# Side-chain changes in an antibody Fv against a SPOR domain-containing protein

The target was a SPOR domain-containing protein from Moorena: MSYSQRLYPWALIRLLPKMQRMVVRRFRNRSDAEGHLQALKRLMPDEKFIIIFDLPDPMEGESTDDESTDEES

The starting Fv, numbered sequentially along its heavy and light chains, was: VH: QVQLVQSGAEVKKPGASVKVSCKASGYTFIHRYIHWVRQAPGQGLEWMGWIRPNFGKTNYAQKFQGRVTMTRDTSISTAYMELSRLRSDDTAVYYCARFSPVDPDNYSLALDYWGQGTLVTVSS VL: DIQMTQSPSSLSASVGDRVTITCRASQSIYDFLNWYQQKPGKAPKLLIYAASSLQSGVPSRFSGSGSGTDFTLTISSLQPEDFATYYCQQFYSFPFTFGQGTKVEIK

This is the structural model for those sequences.
Amino acid sequence: MSYSQRLYPWALIRLLPKMQRMVVRRFRNRSDAEGHLQALKRLMPDEKFIIIFDLPDPMEGESTDDESTDEES
Amino acid sequence: QVQLVQSGAEVKKPGASVKVSCKASGYTFIHRYIHWVRQAPGQGLEWMGWIRPNFGKTNYAQKFQGRVTMTRDTSISTAYMELSRLRSDDTAVYYCARFSPVDPDNYSLALDYWGQGTLVTVSS
Amino acid sequence: DIQMTQSPSSLSASVGDRVTITCRASQSIYDFLNWYQQKPGKAPKLLIYAASSLQSGVPSRFSGSGSGTDFTLTISSLQPEDFATYYCQQFYSFPFTFGQGTKVEIK
């Protein structure tokens, strides 16, 4: 678990052939991630990009299964 | 290693057309966009548009829509920009430039390599 | 279209001076901002990408900062070879637009 993951939980992901993926950049807030995503879609239309909320599990055995939580980075 | 070599200077009369070539080497031509940027004497840089060499798709700045045509020949790794109905204010240096991820790890993009420029002079 | 406004239009400075050039976008462009150097008779050369990242082979005296609408290029100790015109360029959306340029002259 990296320092960057804890502070910047919004990950912009590039999907590559053969089901590979690459973290392009991480963001502190969703709106910056969305702004970057929209720009990259315009600039590189042949590439596939997505955003995920990607936090490492802070405690083993104490995870939330909820889809709708207010937990933040 | 990456190189963009452009055709030579041209002198044209108003109303004519000009076609500038840009030969790429040192990378896979079809994997990167080619952009065209011009610069009038003593002036700044003006974006004209781009071409995707793999399928030939283009996007032109509105100012040049209807007068500019960007094409390519992938067999010789060459992009072309043609500007028609020339007028004196089209006198400029015309550049081709590669639009590419500079840092593939974070997918940062820039016009990282430029051709040497082609002076087009439009005079009567 | 996104307008890019540079300041100043020109400046004169001595070797060793710190030089600061600013660039303002008419709307947020996040960090989708590049800086280019152009010497007379030559094509532009990429210096800084993504507002603050130094292109390979560019001396460390060059640095960039900013995000959103306000950006700065700094030359920490001006050298004789830094005589050039500098352009910011947004690549957030088409059409790509450049600042009008800043000419740096060495006293």

All structures and shifts in binding described here were computed, and none was checked by experiment.

## Step 1: light Y30I/Y92M

Light Y30 lay against target D32, G35 and H36, while light Y92 touched target A39 and formed a backbone hydrogen bond with R42. The Y30I/Y92M variant showed reduced predicted binding, and the starting Fv remained the parent sequence. No reliable complex emerged, but aliphatic side chains may have covered the target helix less well than flat rings.

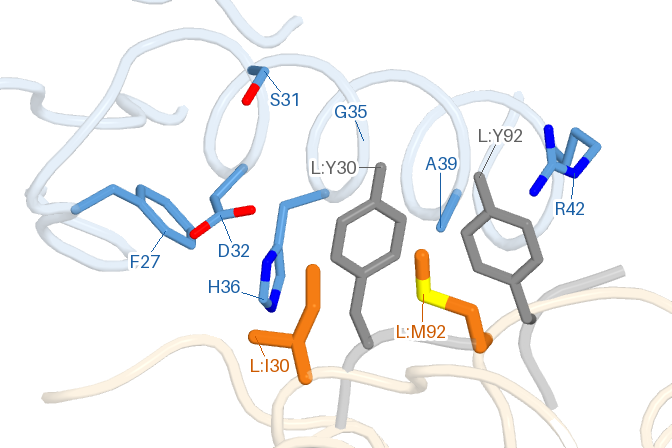
Light Y30I/Y92M near target D32, G35, H36, A39 and R42, with old side chains gray, new ones orange and target residues blue. These views use one predicted model apiece and draw its polar contacts as dashes; the text follows the consensus of the predictions, so the two can differ.

## Step 2: heavy Y33F/L109W

Heavy Y33 contacted target P45, and heavy L109 met target L43 and M44. In the model, Y33F/L109W appeared to leave the Fv worse at binding, and it was set aside. Its placement was uncertain; either the bulk of tryptophan or the missing tyrosine hydroxyl could have been responsible.

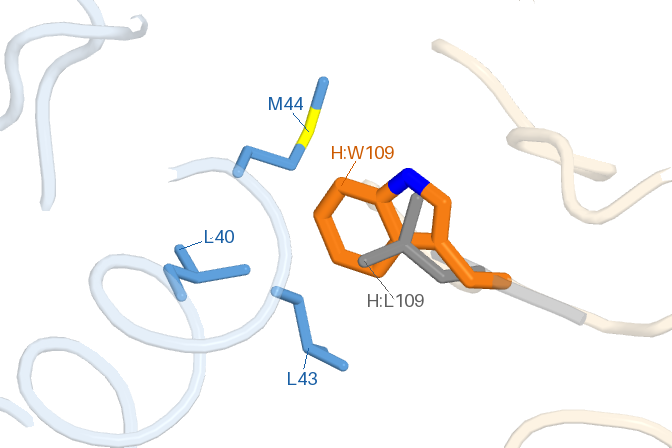
Heavy L109W beside target L40, L43 and M44.

## Step 3: heavy D105N/L109I and light F32E

Heavy D105 grazed target V23 and V24, heavy L109 met target L43 and M44, and light F32 covered target H36, A39 and L43. Given these changes, predicted binding dropped, and the parent sequence stood. The new contacts could not be established, though a carboxylate would plausibly be costly to bury against this largely nonpolar surface.

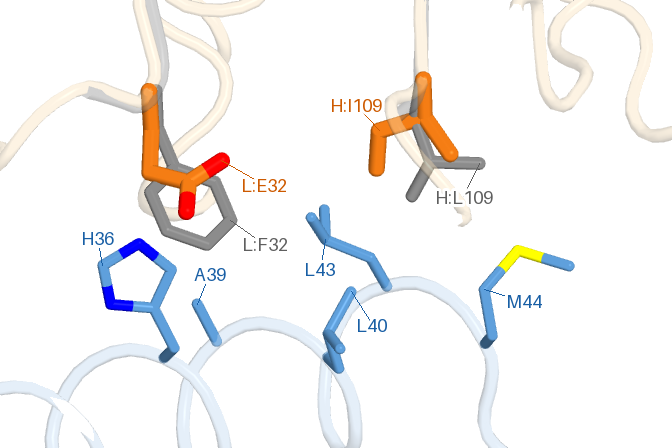
Light F32E and heavy L109I, superimposed on the parent complex, near target H36, A39, L43 and M44.

## Step 4: heavy R52G and light D31I

Heavy R52 formed a salt bridge with target D46. Light D31 formed another with target R25 and hydrogen-bonded to H36. Once both were replaced, expected affinity was lower, and the pair was discarded. The model gave no dependable arrangement. Removing polar partners from both chains at once may have cost too much.

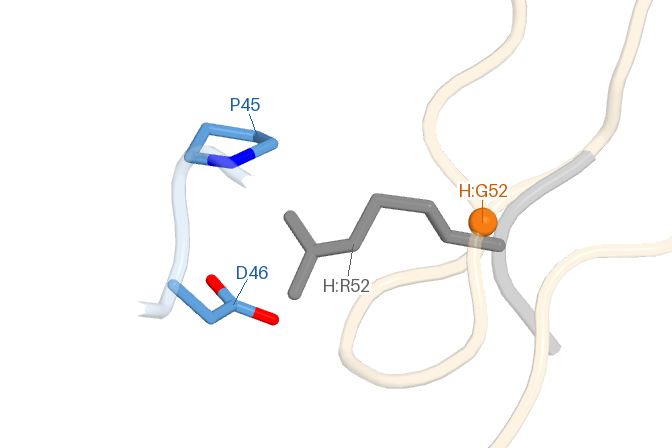
Heavy R52G, overlaid on the parent complex, beside target P45 and D46.

## Step 5: heavy Y33L and light F32K

Heavy Y33 rested on target P45, and light F32 on target H36, A39 and L43. Modelled binding after these changes was weaker, so neither was kept. The geometry was unresolved, but lysine, like glutamate before it, may have brought charge to a site better suited to hydrocarbon.

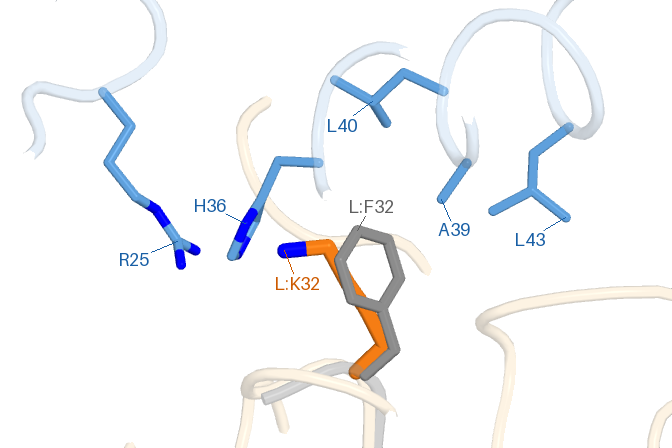
Light F32K, overlaid on the parent complex, near target R25, H36, A39 and L43.

## Step 6: heavy V102G/D105N and light F32V

Heavy V102 had no consistent partner, heavy D105 brushed target V23 and V24, and light F32 covered target H36, A39 and L43. Following the changes, the Fv was predicted to bind about as strongly as before, and the parent sequence was retained.

Light V32 still reached target H36 and A39, while neither new heavy residue made a lasting contact. The Fv shifted, bringing heavy P101 onto target M44 and heavy P104 onto target M22, but separating light D31 from target R25. Such gains and losses may have cancelled.

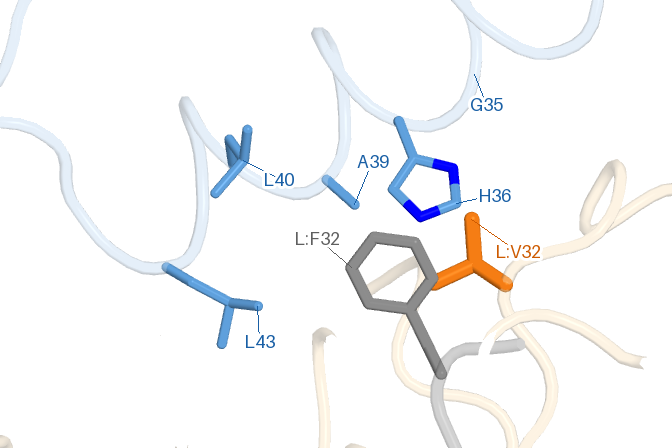
Light F32V beside target H36, A39 and L43.

## Step 7: light F32E/F94Y

Light F32 and F94 both touched target L43, and the former also met H36 and A39. The F32E/F94Y variant showed reduced binding in the calculation and was dropped. No trustworthy structure resulted. The outcome again suggested a penalty for charge at light 32, although that change was never tested alone.

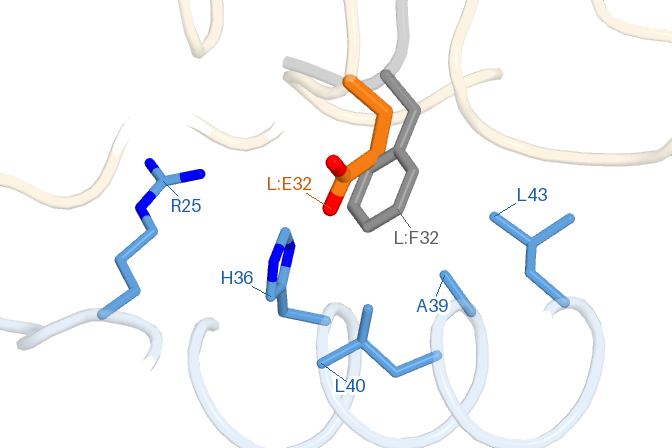
Light F32E near target R25, H36, A39 and L43.

## Step 8: light Y30L/D31Q/F32H

These consecutive light residues all contacted target H36, and light D31 also paired with target R25. In the model, Y30L/D31Q/F32H appeared to make the Fv a poorer binder, leaving the parent sequence in place. Without a well-defined complex, the loss could not be traced to either altered ring or to the missing charge.

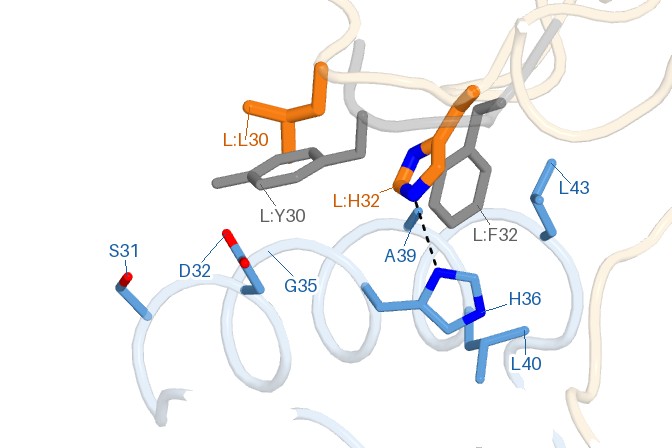
Light Y30L/F32H near target D32, G35, H36, A39 and L43.

## Step 9: light F32V/S93D

Light F32 covered target H36, A39 and L43, whereas light S93 only skimmed target R42. With F32V/S93D, predicted binding rose, and the variant became the parent sequence.

Light D93 lay against target R42 and formed a salt bridge with it, while light V32 touched target H36. The Fv shifted, giving heavy Y33 a hydrogen bond to the target L43 backbone and breaking the bridge between light D31 and target R25. Since F32V had also appeared in a neutral variant, the new charge pair was the likelier source of the gain, though it was not isolated.

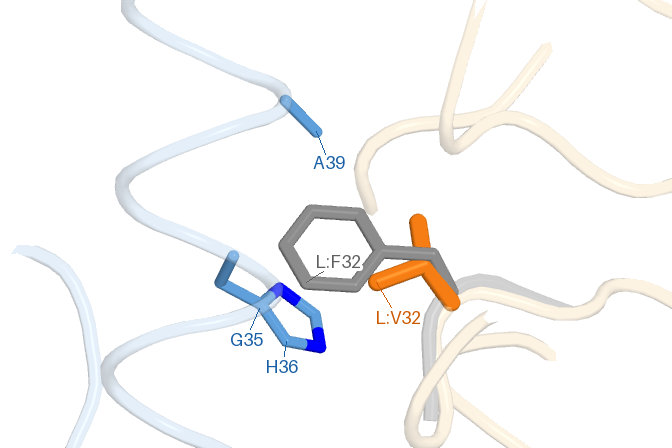
Light F32V near target G35, H36 and A39, with the previous Fv superimposed on the new complex.

## Step 10: heavy V102P and light A50S

Heavy V102 now touched target M44, and light A50 lay at the edge of target R25 and H36. Once both changes were in the sequence, computed affinity was higher, and both were carried forward.

Heavy P102 nestled among target V24, L40, M44 and F49, while light S50 had no stable partner. Heavy Y33 and W50 gained contact with target P45, and heavy W50 hydrogen-bonded to the target R42 backbone. Fuller burial of the hydrophobic patch probably helped, whichever change brought it about.

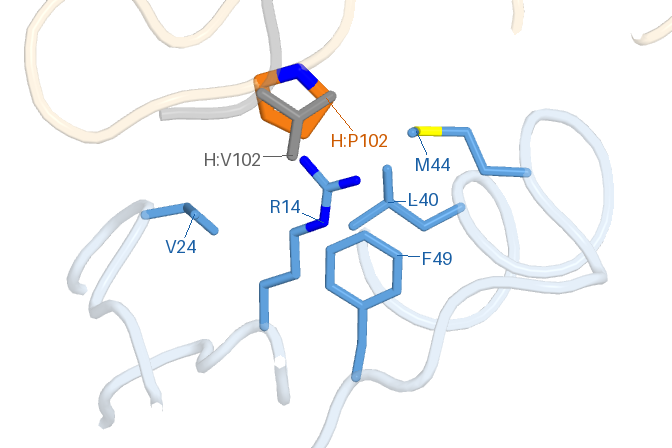
Heavy V102P among target V24, L40, M44 and F49.

## Step 11: heavy R52Y and light Y92F

Heavy R52 formed salt bridges with target D46 and E47. Light Y92 touched target G35 and had a backbone hydrogen bond with R42. Predicted binding after the changes was about the same, and they were not adopted.

Heavy Y52 made no persistent contact, while light F92 lay on target G35 and Q38. The lost polar bonds were apparently dispensable here, or were offset by new packing, including that of heavy L109 on target H36.

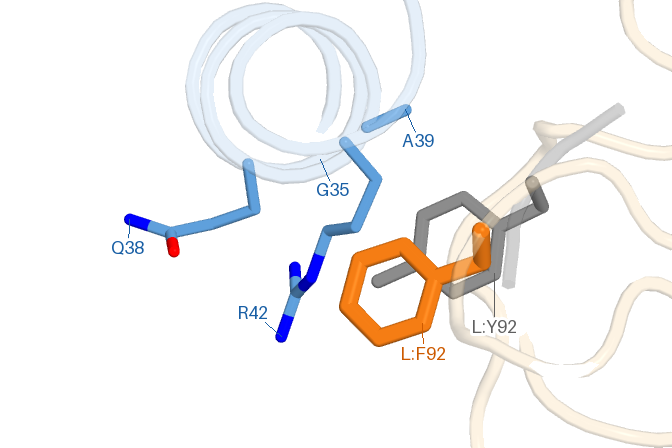
Light Y92F beside target G35, Q38, A39 and R42.

## Step 12: heavy Y107L and light Y92G/D93Y

Heavy Y107 spanned target L12, V24, R25 and H36, hydrogen-bonding to the histidine. Light Y92 touched target G35, and light D93 paired with target R42. Following the changes, the Fv was expected to bind far more weakly, and the variant was rejected. No clear binding mode was found; losing both original rings and the salt bridge probably removed several supports together.

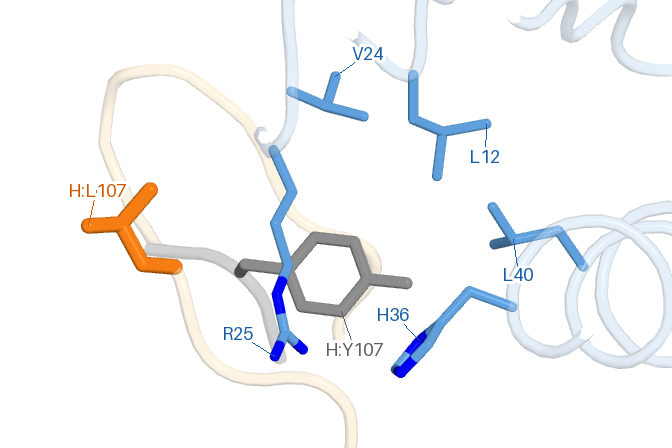
Heavy Y107L, overlaid on the parent complex, near target L12, V24, R25 and H36.

## Step 13: heavy P102V/D105G and light F94N

Heavy P102 sat among target V24, L40, M44 and F49, heavy D105 had no regular contact, and light F94 leaned on target R42. The variant showed improved predicted binding and became the parent sequence.

The restored heavy V102 held the same patch, so proline was not required there. Heavy G105 stayed clear of the target, and light N94 scarcely reached target R42. Heavy K57 gained packing on target D46, and heavy L109 on target H36, but other contacts disappeared. These exchanges did not clearly explain the gain; glycine may have eased the loop's conformation.

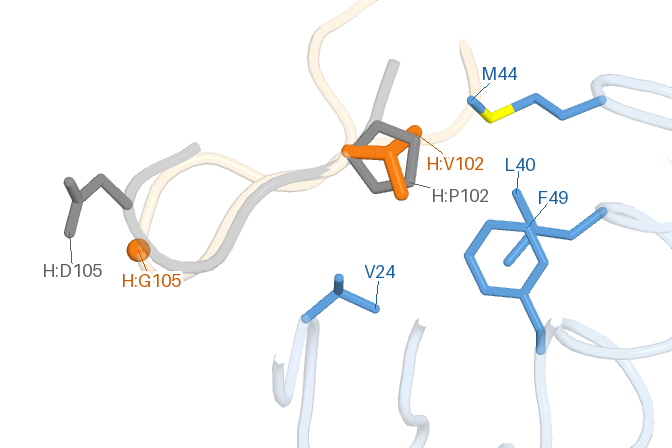
Heavy P102V/D105G with target V24, L40, M44 and F49.

## Step 14: heavy F99L and light Y92E

Heavy F99 rested on target L43 and M44. Light Y92 covered target G35 and Q38 and had its backbone hydrogen bond with R42. Given these changes, modelled binding dropped sharply, and neither was retained.

Heavy L99 kept the same partners, and light E92 lost target Q38 but added a salt bridge with R42. The contacts did not account for so large a loss, although a new charge pair may have been poor compensation for two aromatic surfaces.

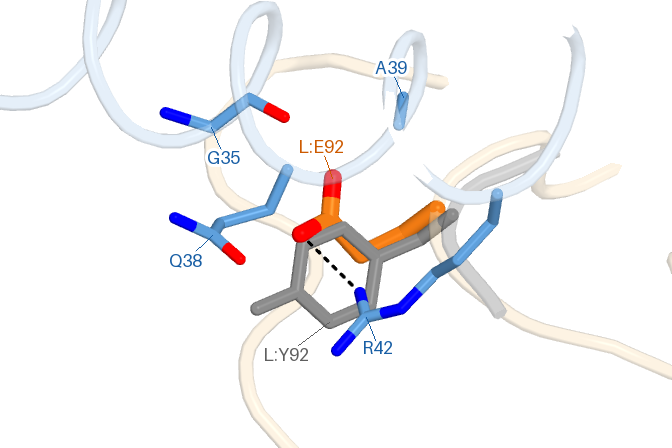
Light Y92E beside target G35, Q38, A39 and R42.

## Step 15: light F91H/Y92L

Light F91 touched target L43, and light Y92 lay along target G35 and Q38. Once F91H/Y92L was introduced, predicted affinity was much lower, and the parent sequence stood. The Fv could not be placed reliably. Histidine may have been too polar for target L43, and leucine a poor substitute for a flat ring.

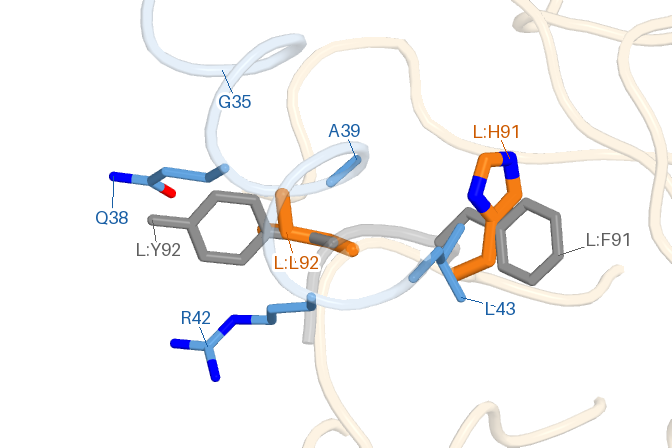
Light F91H/Y92L near target G35, Q38, R42 and L43.

## Step 16: heavy V102M and light N94Q

Heavy V102 occupied the patch of target V24, L40, M44 and F49, while light N94 grazed target R42. Computed binding after the changes was weaker, and they were abandoned.

Heavy M102 kept target M44 and F49 but exchanged V24 and L40 for R14 and M22. Light Q94 found no steady partner, and heavy R52 lost its salt bridges. The longer methionine may have fitted the patch poorly and displaced neighbouring loops.

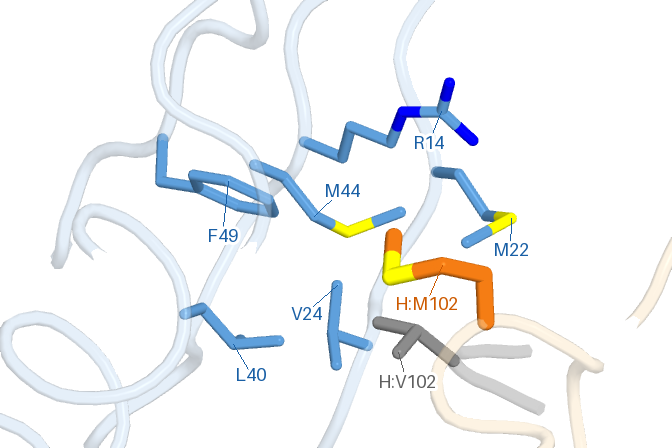
Heavy V102M among target R14, M22, V24, L40, M44 and F49.

## Step 17: light F91S/Y92F/F96W

Light F91 met target L43, light Y92 covered target G35 and Q38, and light F96 touched target R42 and L43. Following F91S/Y92F/F96W, the Fv was predicted to bind far more weakly, and the variant was discarded.

Light F92 preserved the tyrosine's contacts, but light S91 only brushed target A39 and light W96 had no lasting partner. Since Y92F had been tolerated in step 11, the loss of light-chain packing around target L43 was the likelier cause, even though heavy Y33, W50 and P101 gained contact with that leucine.

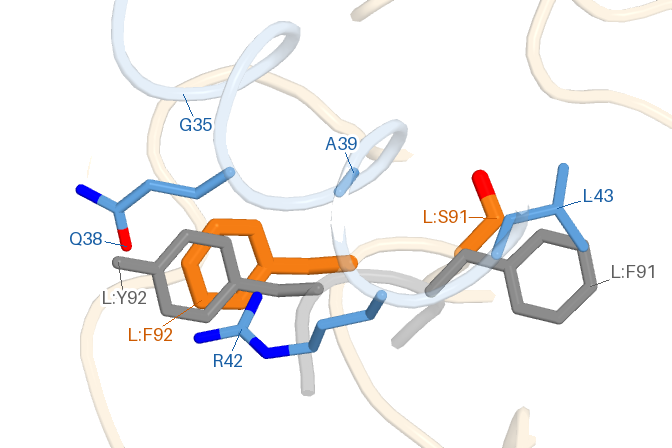
Light F91S/Y92F near target G35, Q38, A39, R42 and L43.

## The resulting Fv and what the target favored

The best design came from step 13 and was predicted to bind far better than the starting Fv. It carried heavy D105G and light F32V/A50S/S93D/F94N: VH: QVQLVQSGAEVKKPGASVKVSCKASGYTFIHRYIHWVRQAPGQGLEWMGWIRPNFGKTNYAQKFQGRVTMTRDTSISTAYMELSRLRSDDTAVYYCARFSPVDPGNYSLALDYWGQGTLVTVSS VL: DIQMTQSPSSLSASVGDRVTITCRASQSIYDVLNWYQQKPGKAPKLLIYSASSLQSGVPSRFSGSGSGTDFTLTISSLQPEDFATYYCQQFYDNPFTFGQGTKVEIK

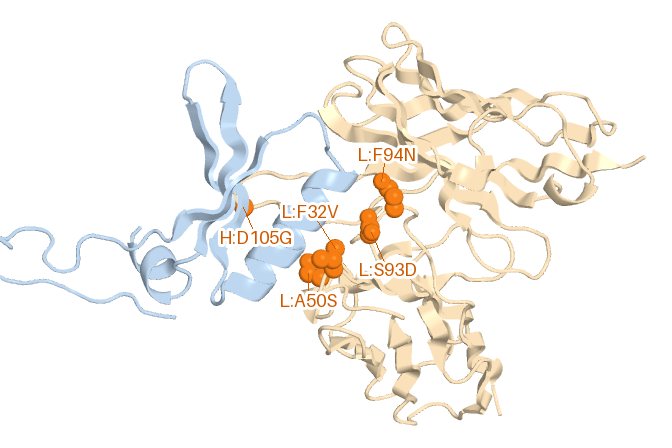
The final complex, with the target pale blue, the Fv pale orange and side chains differing from the start as orange spheres.

Because changes always came in groups, preferences at single positions remained inferences. The predictions favored a nonpolar enclosure for target L43, supplied by heavy F99 and L109 and light F91 and F96. They also favored compact valine or proline at heavy 102 against target V24, L40, M44 and F49, tyrosine at heavy 107 beside target H36, and an aromatic ring at light 92 over target G35 and Q38.

Around this core, the best design paired an acidic light 93 with target R42 and had valine at light 32 and glycine at heavy 105. Heavy R52 and K57 faced the target's acidic D46 and E47 loop, although the arginine appeared replaceable in one combination. The predictions argued against charge at light 32, a long side chain at heavy 102, polar residues at light 91 and loss of the ring at light 92, even in exchange for a salt bridge.